A minibinder for a DNA endonuclease, one mutation at a time

Our target is a DNA endonuclease, or possibly one domain of it, with this sequence: MRKLTRSQMTALKLKLMKSPGAKCPLCDKPFHSVESRDVVVDHDHNSGQIRGILCRGCNGAEGKIANAAGRWAGLGMDYEKIVPWLERLVKYLKQQPMDYIYPTHLTEEEKKKAAGDKRKRAAQAKARARQLKIKEQRNA

We start from a 63-residue minibinder with four helices: MENFETALLRLSVEEFLEFLASLTPEEQEELLRKVMAYERGEAPVSDIEDFLYELIKAWERRR

The two are predicted to dock like this:
């Protein structure tokens, strides 16, 4: 495989951006609406081979996802382990969940009620503190 | 009317890579200068595109 120079890589990026229907393969943003400097050439860090082009945001997101899997799932920065783990994650998230609700989960109605109750308790505590302060001033 | 985009439509990615591999050292140096000027904000990307377009036309005539 031939190594590209920096300038040849930029020329290839422009070619790929100008292809009909060219879009970011992750977010589907069309590259005709994106400045060249916001489009990134992506490569395989082991082989050095070019994968293609991504928008800057998706390139950054991919790196953060890979890092999180490598660190927290104990895979290391090893894409041979990270990629199958990501495939399993997608499959897992798509499966039908169980017919049981987690004990601390709140519905939107319950979230609204909890926020209102918290606001009410804060107002009552503030009012109580004010009354205590008034009482202390009268006794002084 | 032909421009950089229409010239690119005639070329596969493989053919475009063959074109890039055909550049002389002088052409590669000039391309690098234009890319660096663009990256520094000193020139528009069209300077790169116009340069590549002229090189593509010359390459197509001799292949």
């Amino acid at each position: 495989m031939r190594k590209l120079t920096r300038s040849q890589m930029t020329a290839l990026k422009l070619k790929l951006m100008k292809s009909p229907g060219a879009k970011c393969p992750l977010c589907d943003k069309p590259f005709h609406s994106v400045e060249s400097r916001d489009v990134v050439v992506d490569h395989d860090h082991n082989s050095g081979q070019i994968r293609g082009i991504l928008c800057r945001g998706c390139n950054g997101a991919e790196g953060k996802i890979a890092n999180a899997a490598g660190r927290w799932a104990g895979l290391g920065m090893d894409y041979e382990k990270i990629v199958p783990w990501l495939e399993r994650l997608v499959k897992y998230l798509k499966q039908q969940p169980m017919d049981y609700i987690y004990p601390t989960h709140l519905t939107e109605e319950e979230k609204k009620k909890a926020a209102g109750d918290k606001r009410k308790r804060a107002a009552q505590a503030k009012a109580r503190a004010r009354q205590l302060k008034i009482k202390e001033q009268r006794n002084a | 009317m032909e421009n950089f985009e229409t010239a690119l439509l005639r070329l596969s990615v493989e053919e475009f890579l063959e074109f890039l591999a055909s550049l002389t050292p002088e052409e590669q140096e000039e391309l690098l200068r234009k890319v660096m000027a663009y990256e520094r904000g000193e020139a528009p990307v069209s300077d790169i595109e116009d340069f590549l377009y002229e090189l593509i036309k010359a390459w197509e005539r001799r292949r």

The site lies mainly along a helix near the target's N-terminus, from Arg6 to Lys18, where the nonpolar Ala11, Leu12 and Leu14 sit among polar and positively charged neighbors. Target loops add Pro20, Ser36 and Arg37. All the structures and binding effects here are computed, and would need experiments to confirm them. We compare each variant with the working design, meaning the best one so far.

We begin in helix 1. Carrying L9N, the binder is predicted to bind better than the starting design. Its Leu9 rests against target Pro20, and asparagine keeps that contact, while the backbone of binder Tyr38 gains a hydrogen bond to target Arg37. A polar amide may suit this edge of the site better than a greasy leucine. We carry L9N forward.

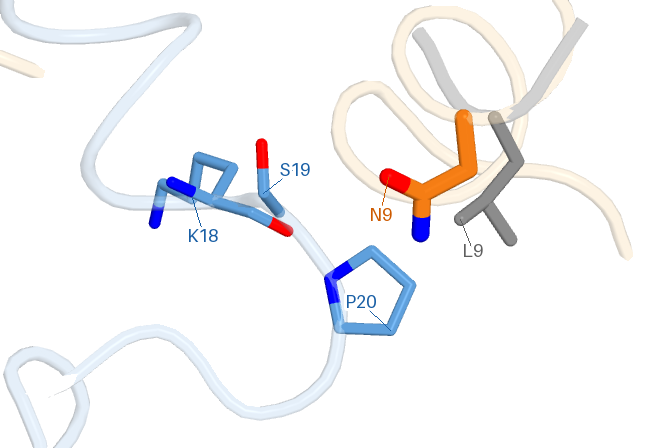
L9N beside target Lys18, Ser19 and Pro20, with the old side chain in gray, the new one in orange and target residues in blue. Each close-up shows one of several predicted models, with close polar atoms joined by dashes; the discussion ignores those that don't recur across predictions.

Relative to the working design, L20M makes the predicted interaction weaker. In helix 2, leucine and methionine both lie against target Gln8 and Ala11, so the contacts alone don't explain the loss. Perhaps branched leucine fills this space more snugly than flexible methionine. We keep Leu20.

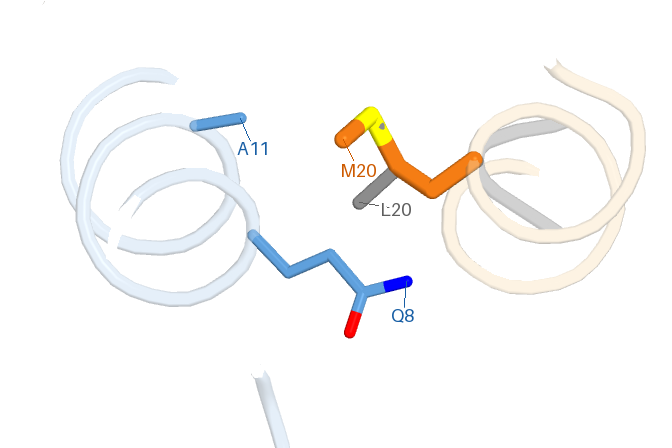
L20M, with target Gln8 and Ala11.

Within helix 3 of the binder, V35L sharply decreases the computed affinity. Val35 sits against target Ser7 and Thr10, but with leucine the binder cannot be placed reliably on the target. That leaves us no new contacts to interpret, and valine stays.

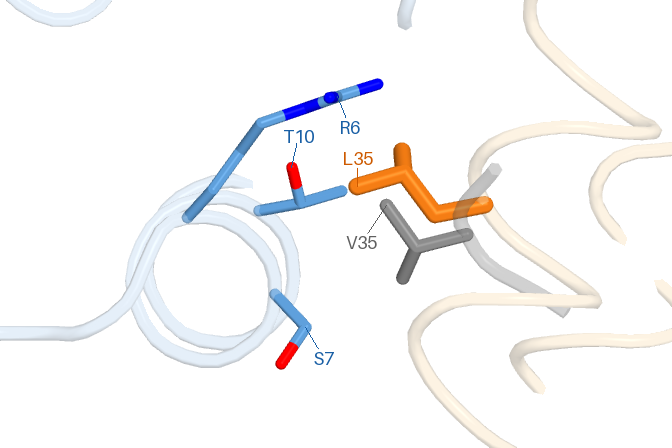
V35L, with target Arg6, Ser7 and Thr10.

Following L32D, also in helix 3, the modelled complex is more stable. Leucine only leans on target Ser7, whereas aspartate forms a hydrogen bond with it. Binder Gln28 also gains hydrogen bonds to target Ser7 and Gln8, and binder Phe16 reaches target Leu12, although the backbone bond from binder Tyr38 is lost. This polar end of the target helix seems to reward polar partners. L32D joins L9N in the working design.

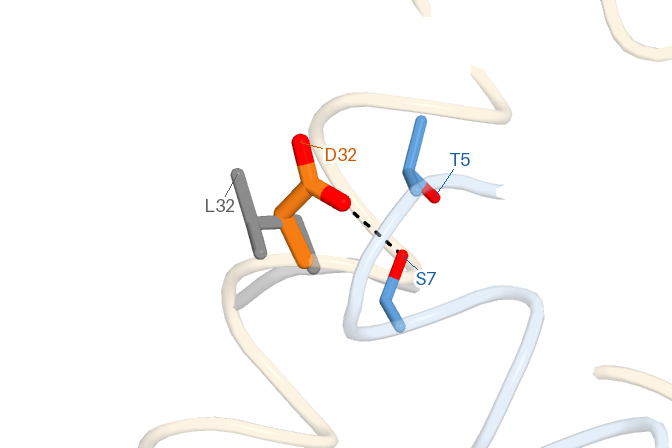
L32D, with target Thr5 and Ser7.

With Y38Q, the binder is essentially unchanged in predicted binding. Tyr38, in helix 3, hydrogen-bonds to the backbone of target Arg37, while glutamine finds no lasting partner. That bond apparently adds little, and the working design stays as it is.

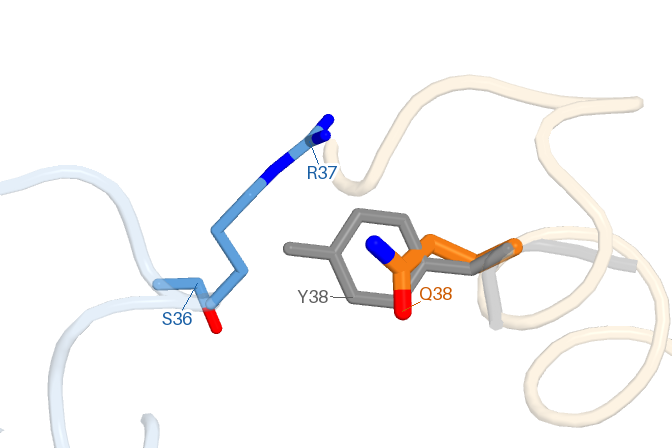
Y38Q, with target Ser36 and Arg37.

Compared with the working design, V35F makes the modelled interaction neither stronger nor weaker. The ring keeps valine's contacts with target Ser7 and Thr10 and adds Arg6, but binder Leu20 loses its packing against target Gln8, as does binder Ile48 against target Leu14. These changes may cancel. Since phenylalanine is tolerated, size alone cannot explain the result with leucine here. We retain Val35.

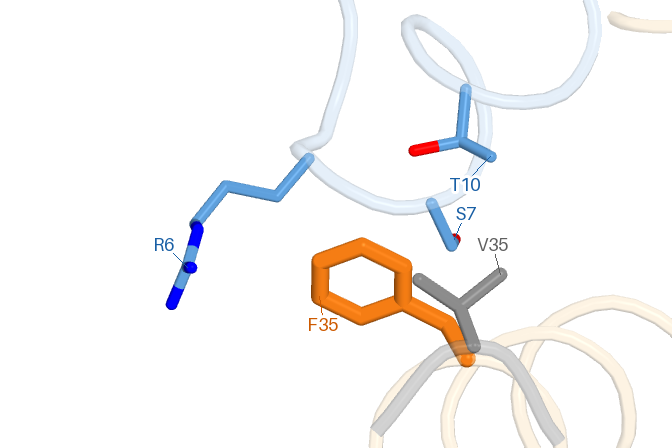
V35F, with target Arg6, Ser7 and Thr10.

Back in helix 1, L8S increases the binder's predicted affinity. Leu8 touches target Lys15 and Lys18, and its backbone hydrogen-bonds to Lys15. Serine gives up only the Lys18 contact. Meanwhile, binder Phe4 gains packing against target Leu14 and Lys15, and binder Asn9 bonds to the backbone of target Lys18. A smaller side chain plausibly lets its neighbors settle closer. The working design is now L9N+L32D+L8S.

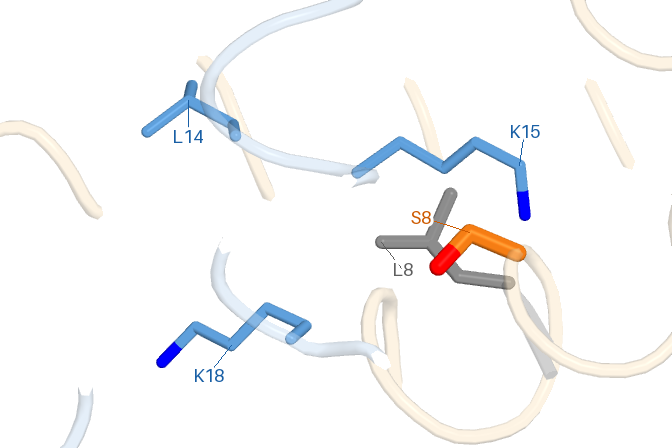
L8S, with target Leu14, Lys15 and Lys18.

After Y38D, the complex is predicted to be about equally stable. Tyrosine lies against target Arg37 and bonds to its backbone, and aspartate holds neither contact. We might expect a negative charge to pair with that arginine, but no persistent salt bridge appears. We keep tyrosine.

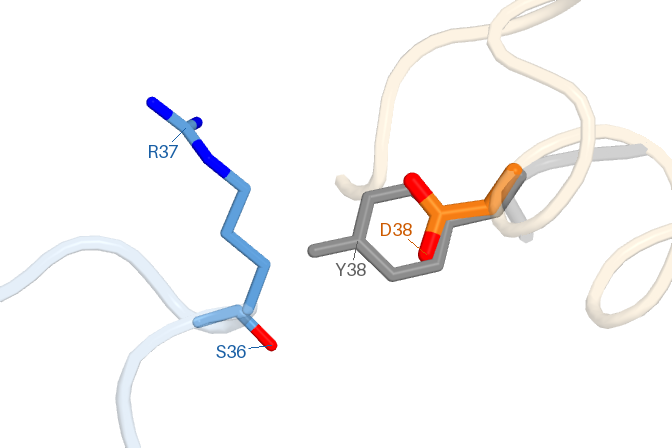
Y38D, with target Ser36 and Arg37.

Carrying L52R, the binder is greatly impaired in computed binding. Leu52, in helix 4, covers target Ala11, whereas arginine only grazes Ala11, Leu14 and Lys15. Binder Phe4 also loses its hold on target Leu14, Lys15 and Lys18, and new contacts from binder Leu31, Tyr38 and Glu39 don't compensate. A long, charged side chain probably fits this nonpolar patch poorly, so Leu52 stays.

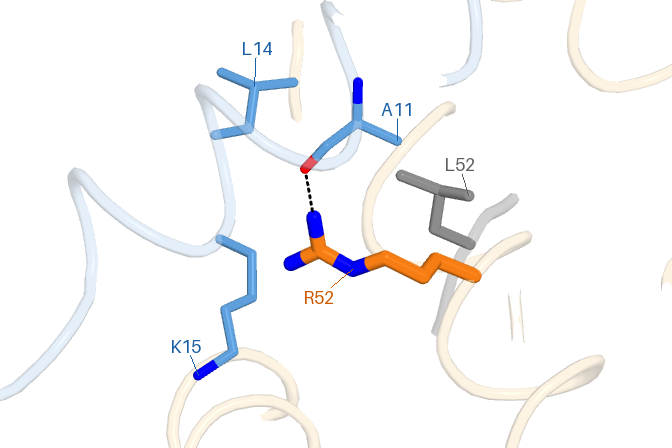
L52R, with target Ala11, Leu14 and Lys15.

Relative to the working design, G41Y leaves the predicted interaction about as strong. This glycine, in a binder loop, has no regular contact with the target. Tyrosine reaches target Arg37, and hydrogen bonds appear from binder Glu5 to target His32 and from binder Tyr38 to target Ser36. Extra contacts need not make a better design, and we set this one aside.

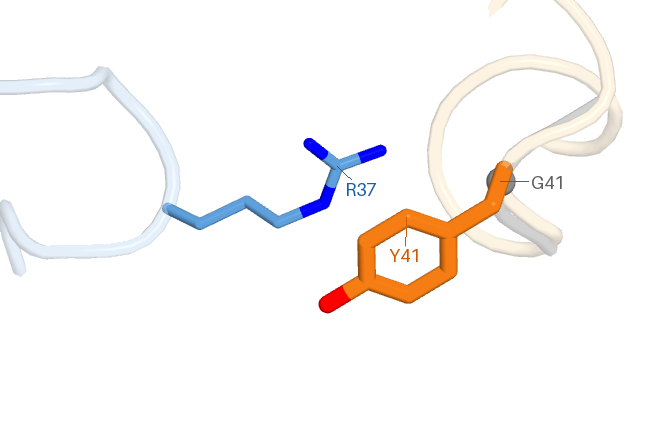
G41Y, with target Arg37.

Within helix 4, V45F decreases the binder's expected affinity. Both side chains meet target Leu14, but with phenylalanine, binder Tyr38 loses its hydrogen bond to the backbone of target Arg37. Other designs shed that bond at no apparent cost, so crowding by the ring seems the likelier cause. We keep Val45.

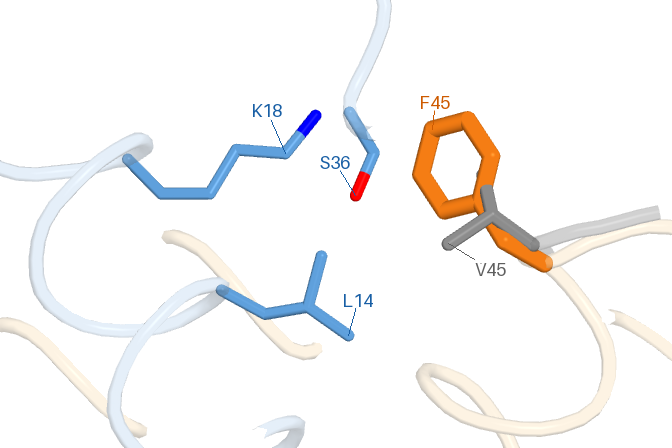
V45F, with target Leu14, Lys18 and Ser36.

Following E5Q, the modelled complex is about as stable as before. Glu5, in helix 1, lies alongside target Lys18. Glutamine does too, and adds a hydrogen bond to that lysine's backbone. The negative charge seems dispensable here, but the exchange brings no clear benefit and isn't kept.

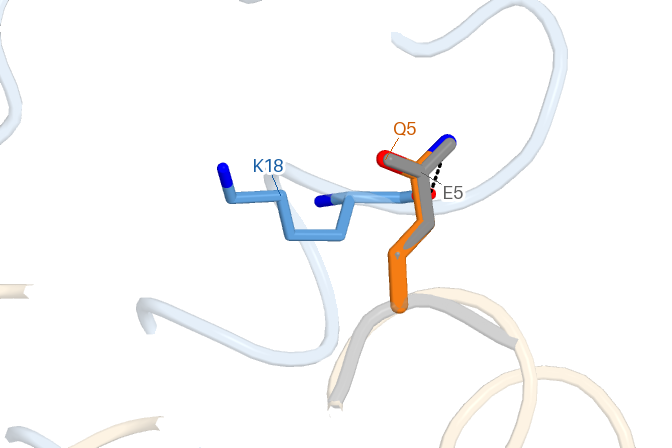
E5Q, with target Lys18.

Carrying I48L, the binder roughly matches the working design in predicted binding. Either isomer in helix 4 contacts target Leu14. Elsewhere, binder Tyr38 gains a hydrogen bond to target Ser36, while binder Leu20 slips off target Ala11. The position of the branch appears to matter little, and isoleucine remains.

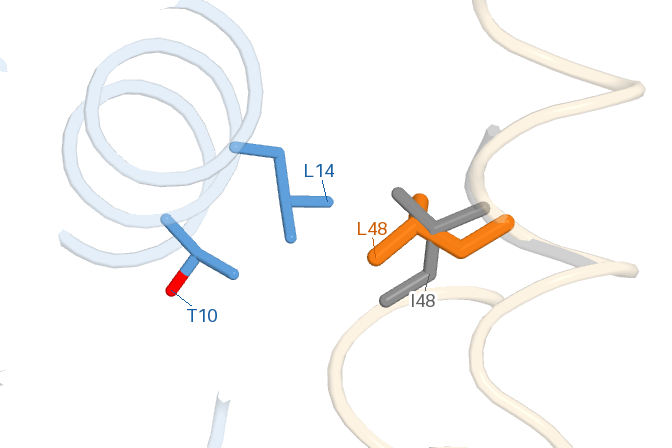
I48L, with target Thr10 and Leu14.

Against the working design, L52F makes the computed interaction far weaker. Phenylalanine touches target Ala11 just as leucine does, and the visible loss is the packing of binder Ser8 against target Lys15, which hardly accounts for so large a drop. Taken with the arginine design, this suggests that position 52 has little room for a larger side chain, even a nonpolar one. We stay with leucine.

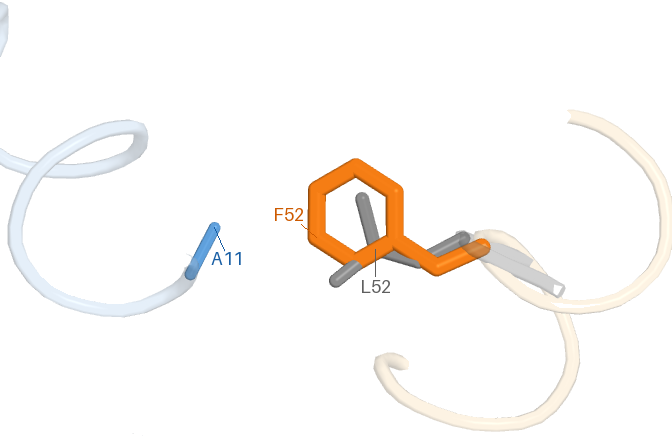
L52F, with target Ala11.

In helix 1, F4H greatly decreases the binder's predicted affinity. Phe4 spans target Leu14, Lys15 and Lys18, while histidine makes no sustained contact. Binder Glu5, Ser8 and Leu20 also lose packing against target Lys18, Lys15 and Ala11, respectively. The phenyl ring probably anchors this region on the leucine and the hydrocarbon stems of the lysines, a job less suited to a smaller, more polar ring. Phe4 stays.

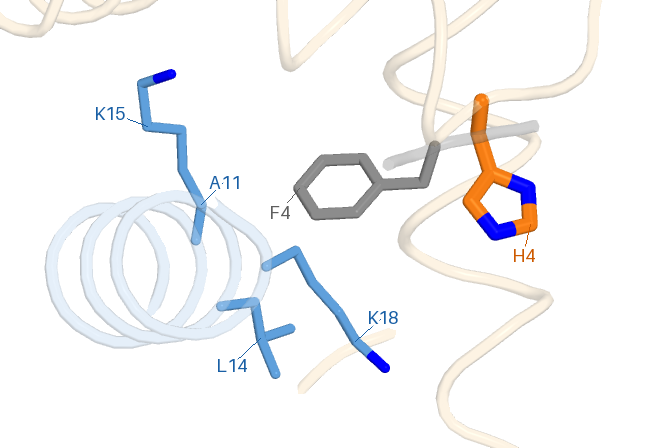
F4H, with target Ala11, Leu14, Lys15 and Lys18.

Following S12Q, the complex is expected to be about equally stable. Serine, in a binder loop, only brushes target Lys15, and the longer glutamine does no more. This position looks peripheral, and we leave it as serine.

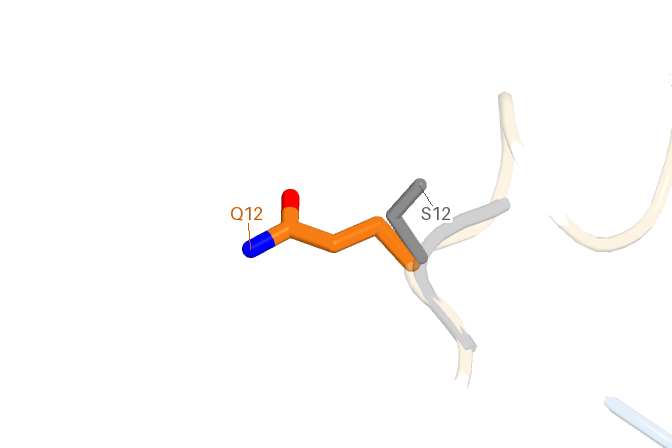
S12Q, with no target residue near enough to be drawn.

With S8A, the binder is level with the working design in modelled binding. Like serine, alanine sits against target Lys15 and hydrogen-bonds to it through the binder's backbone. The hydroxyl therefore seems unnecessary, which supports the idea that serine's advantage over leucine comes from being small. We keep Ser8.

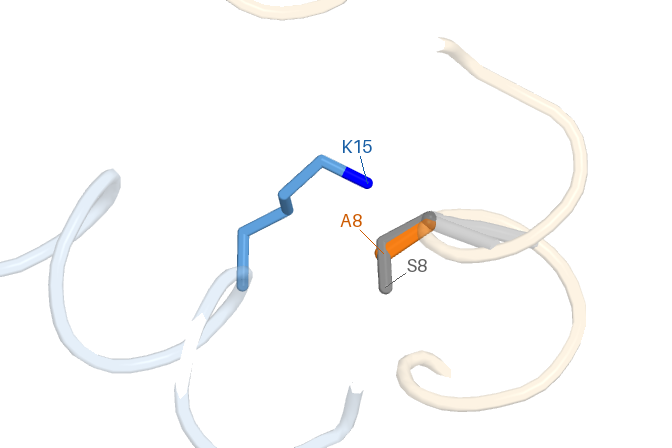
S8A, with target Lys15.

Relative to the working design, Y38E neither strengthens nor weakens the predicted interaction appreciably. Glutamate is longer than aspartate, yet it too gives up tyrosine's contacts with target Arg37 without settling on a partner. Tyr38 remains, though it appears to contribute little.

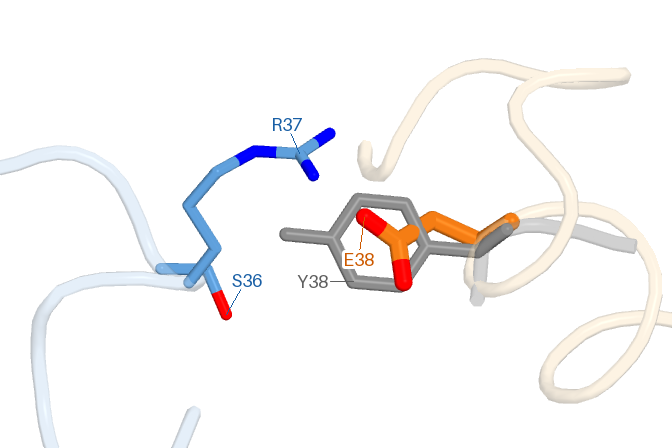
Y38E, with target Ser36 and Arg37.

Within the binder, I48V leaves the computed affinity about the same. The shorter valine still reaches target Leu14, as isoleucine does, and binder Tyr38 picks up a hydrogen bond to target Ser36. Several aliphatic shapes evidently serve here, and we keep Ile48.

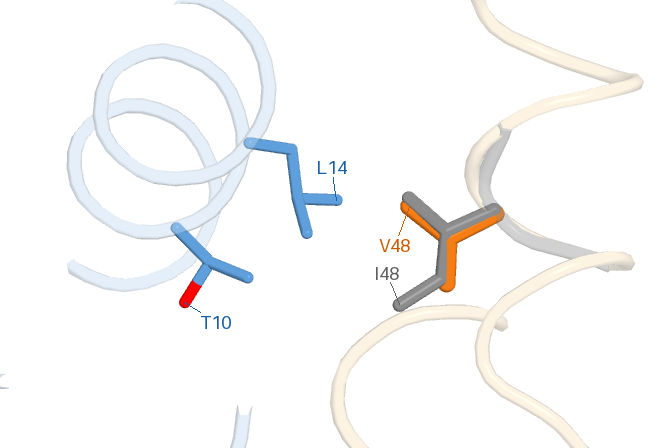
I48V, with target Thr10 and Leu14.

The best design overall is L8S+L9N+L32D, which has a confidently modelled interface and is predicted to bind far better than the start. Here is its sequence: MENFETASNRLSVEEFLEFLASLTPEEQEELDRKVMAYERGEAPVSDIEDFLYELIKAWERRR

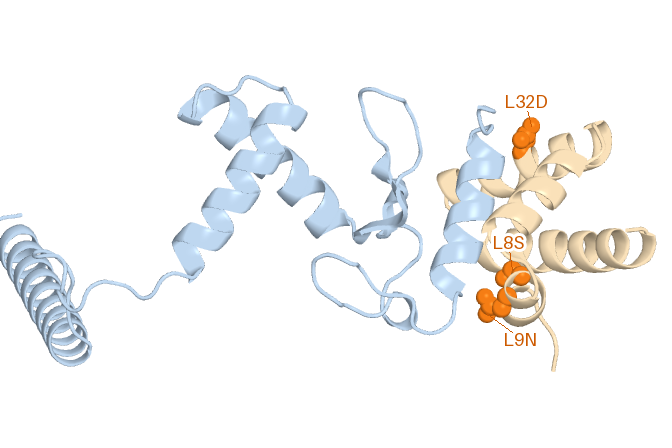
The whole final complex, with the target in pale blue, the binder in pale orange and the side chains of L8S+L9N+L32D as orange spheres.

So what does this target want? The predictions favor a closely fitted nonpolar center, with binder Phe4 across target Leu14, Lys15 and Lys18, and binder Leu20 and Leu52 against target Ala11. Facing target Leu14, they prefer valine to phenylalanine at binder position 45, and accept isoleucine, leucine or valine at 48.

Around that center, they favor a small residue, serine or alanine, at binder position 8, asparagine at 9 beside target Pro20, and aspartate at 32 to hydrogen-bond with target Ser7. Binder positions 5, 12, 38 and 41 are indifferent to the mutations tried, and contacts with target Arg37 seem to earn little.

The predictions argue against histidine at binder position 4, arginine or phenylalanine at 52, and leucine at 35, even though valine and phenylalanine both serve there. Methionine at 20 and phenylalanine at 45 carry smaller but clear costs. Overall, they favor preserving the fit of the nonpolar center and placing small or hydrogen-bonding side chains toward either end of the target helix.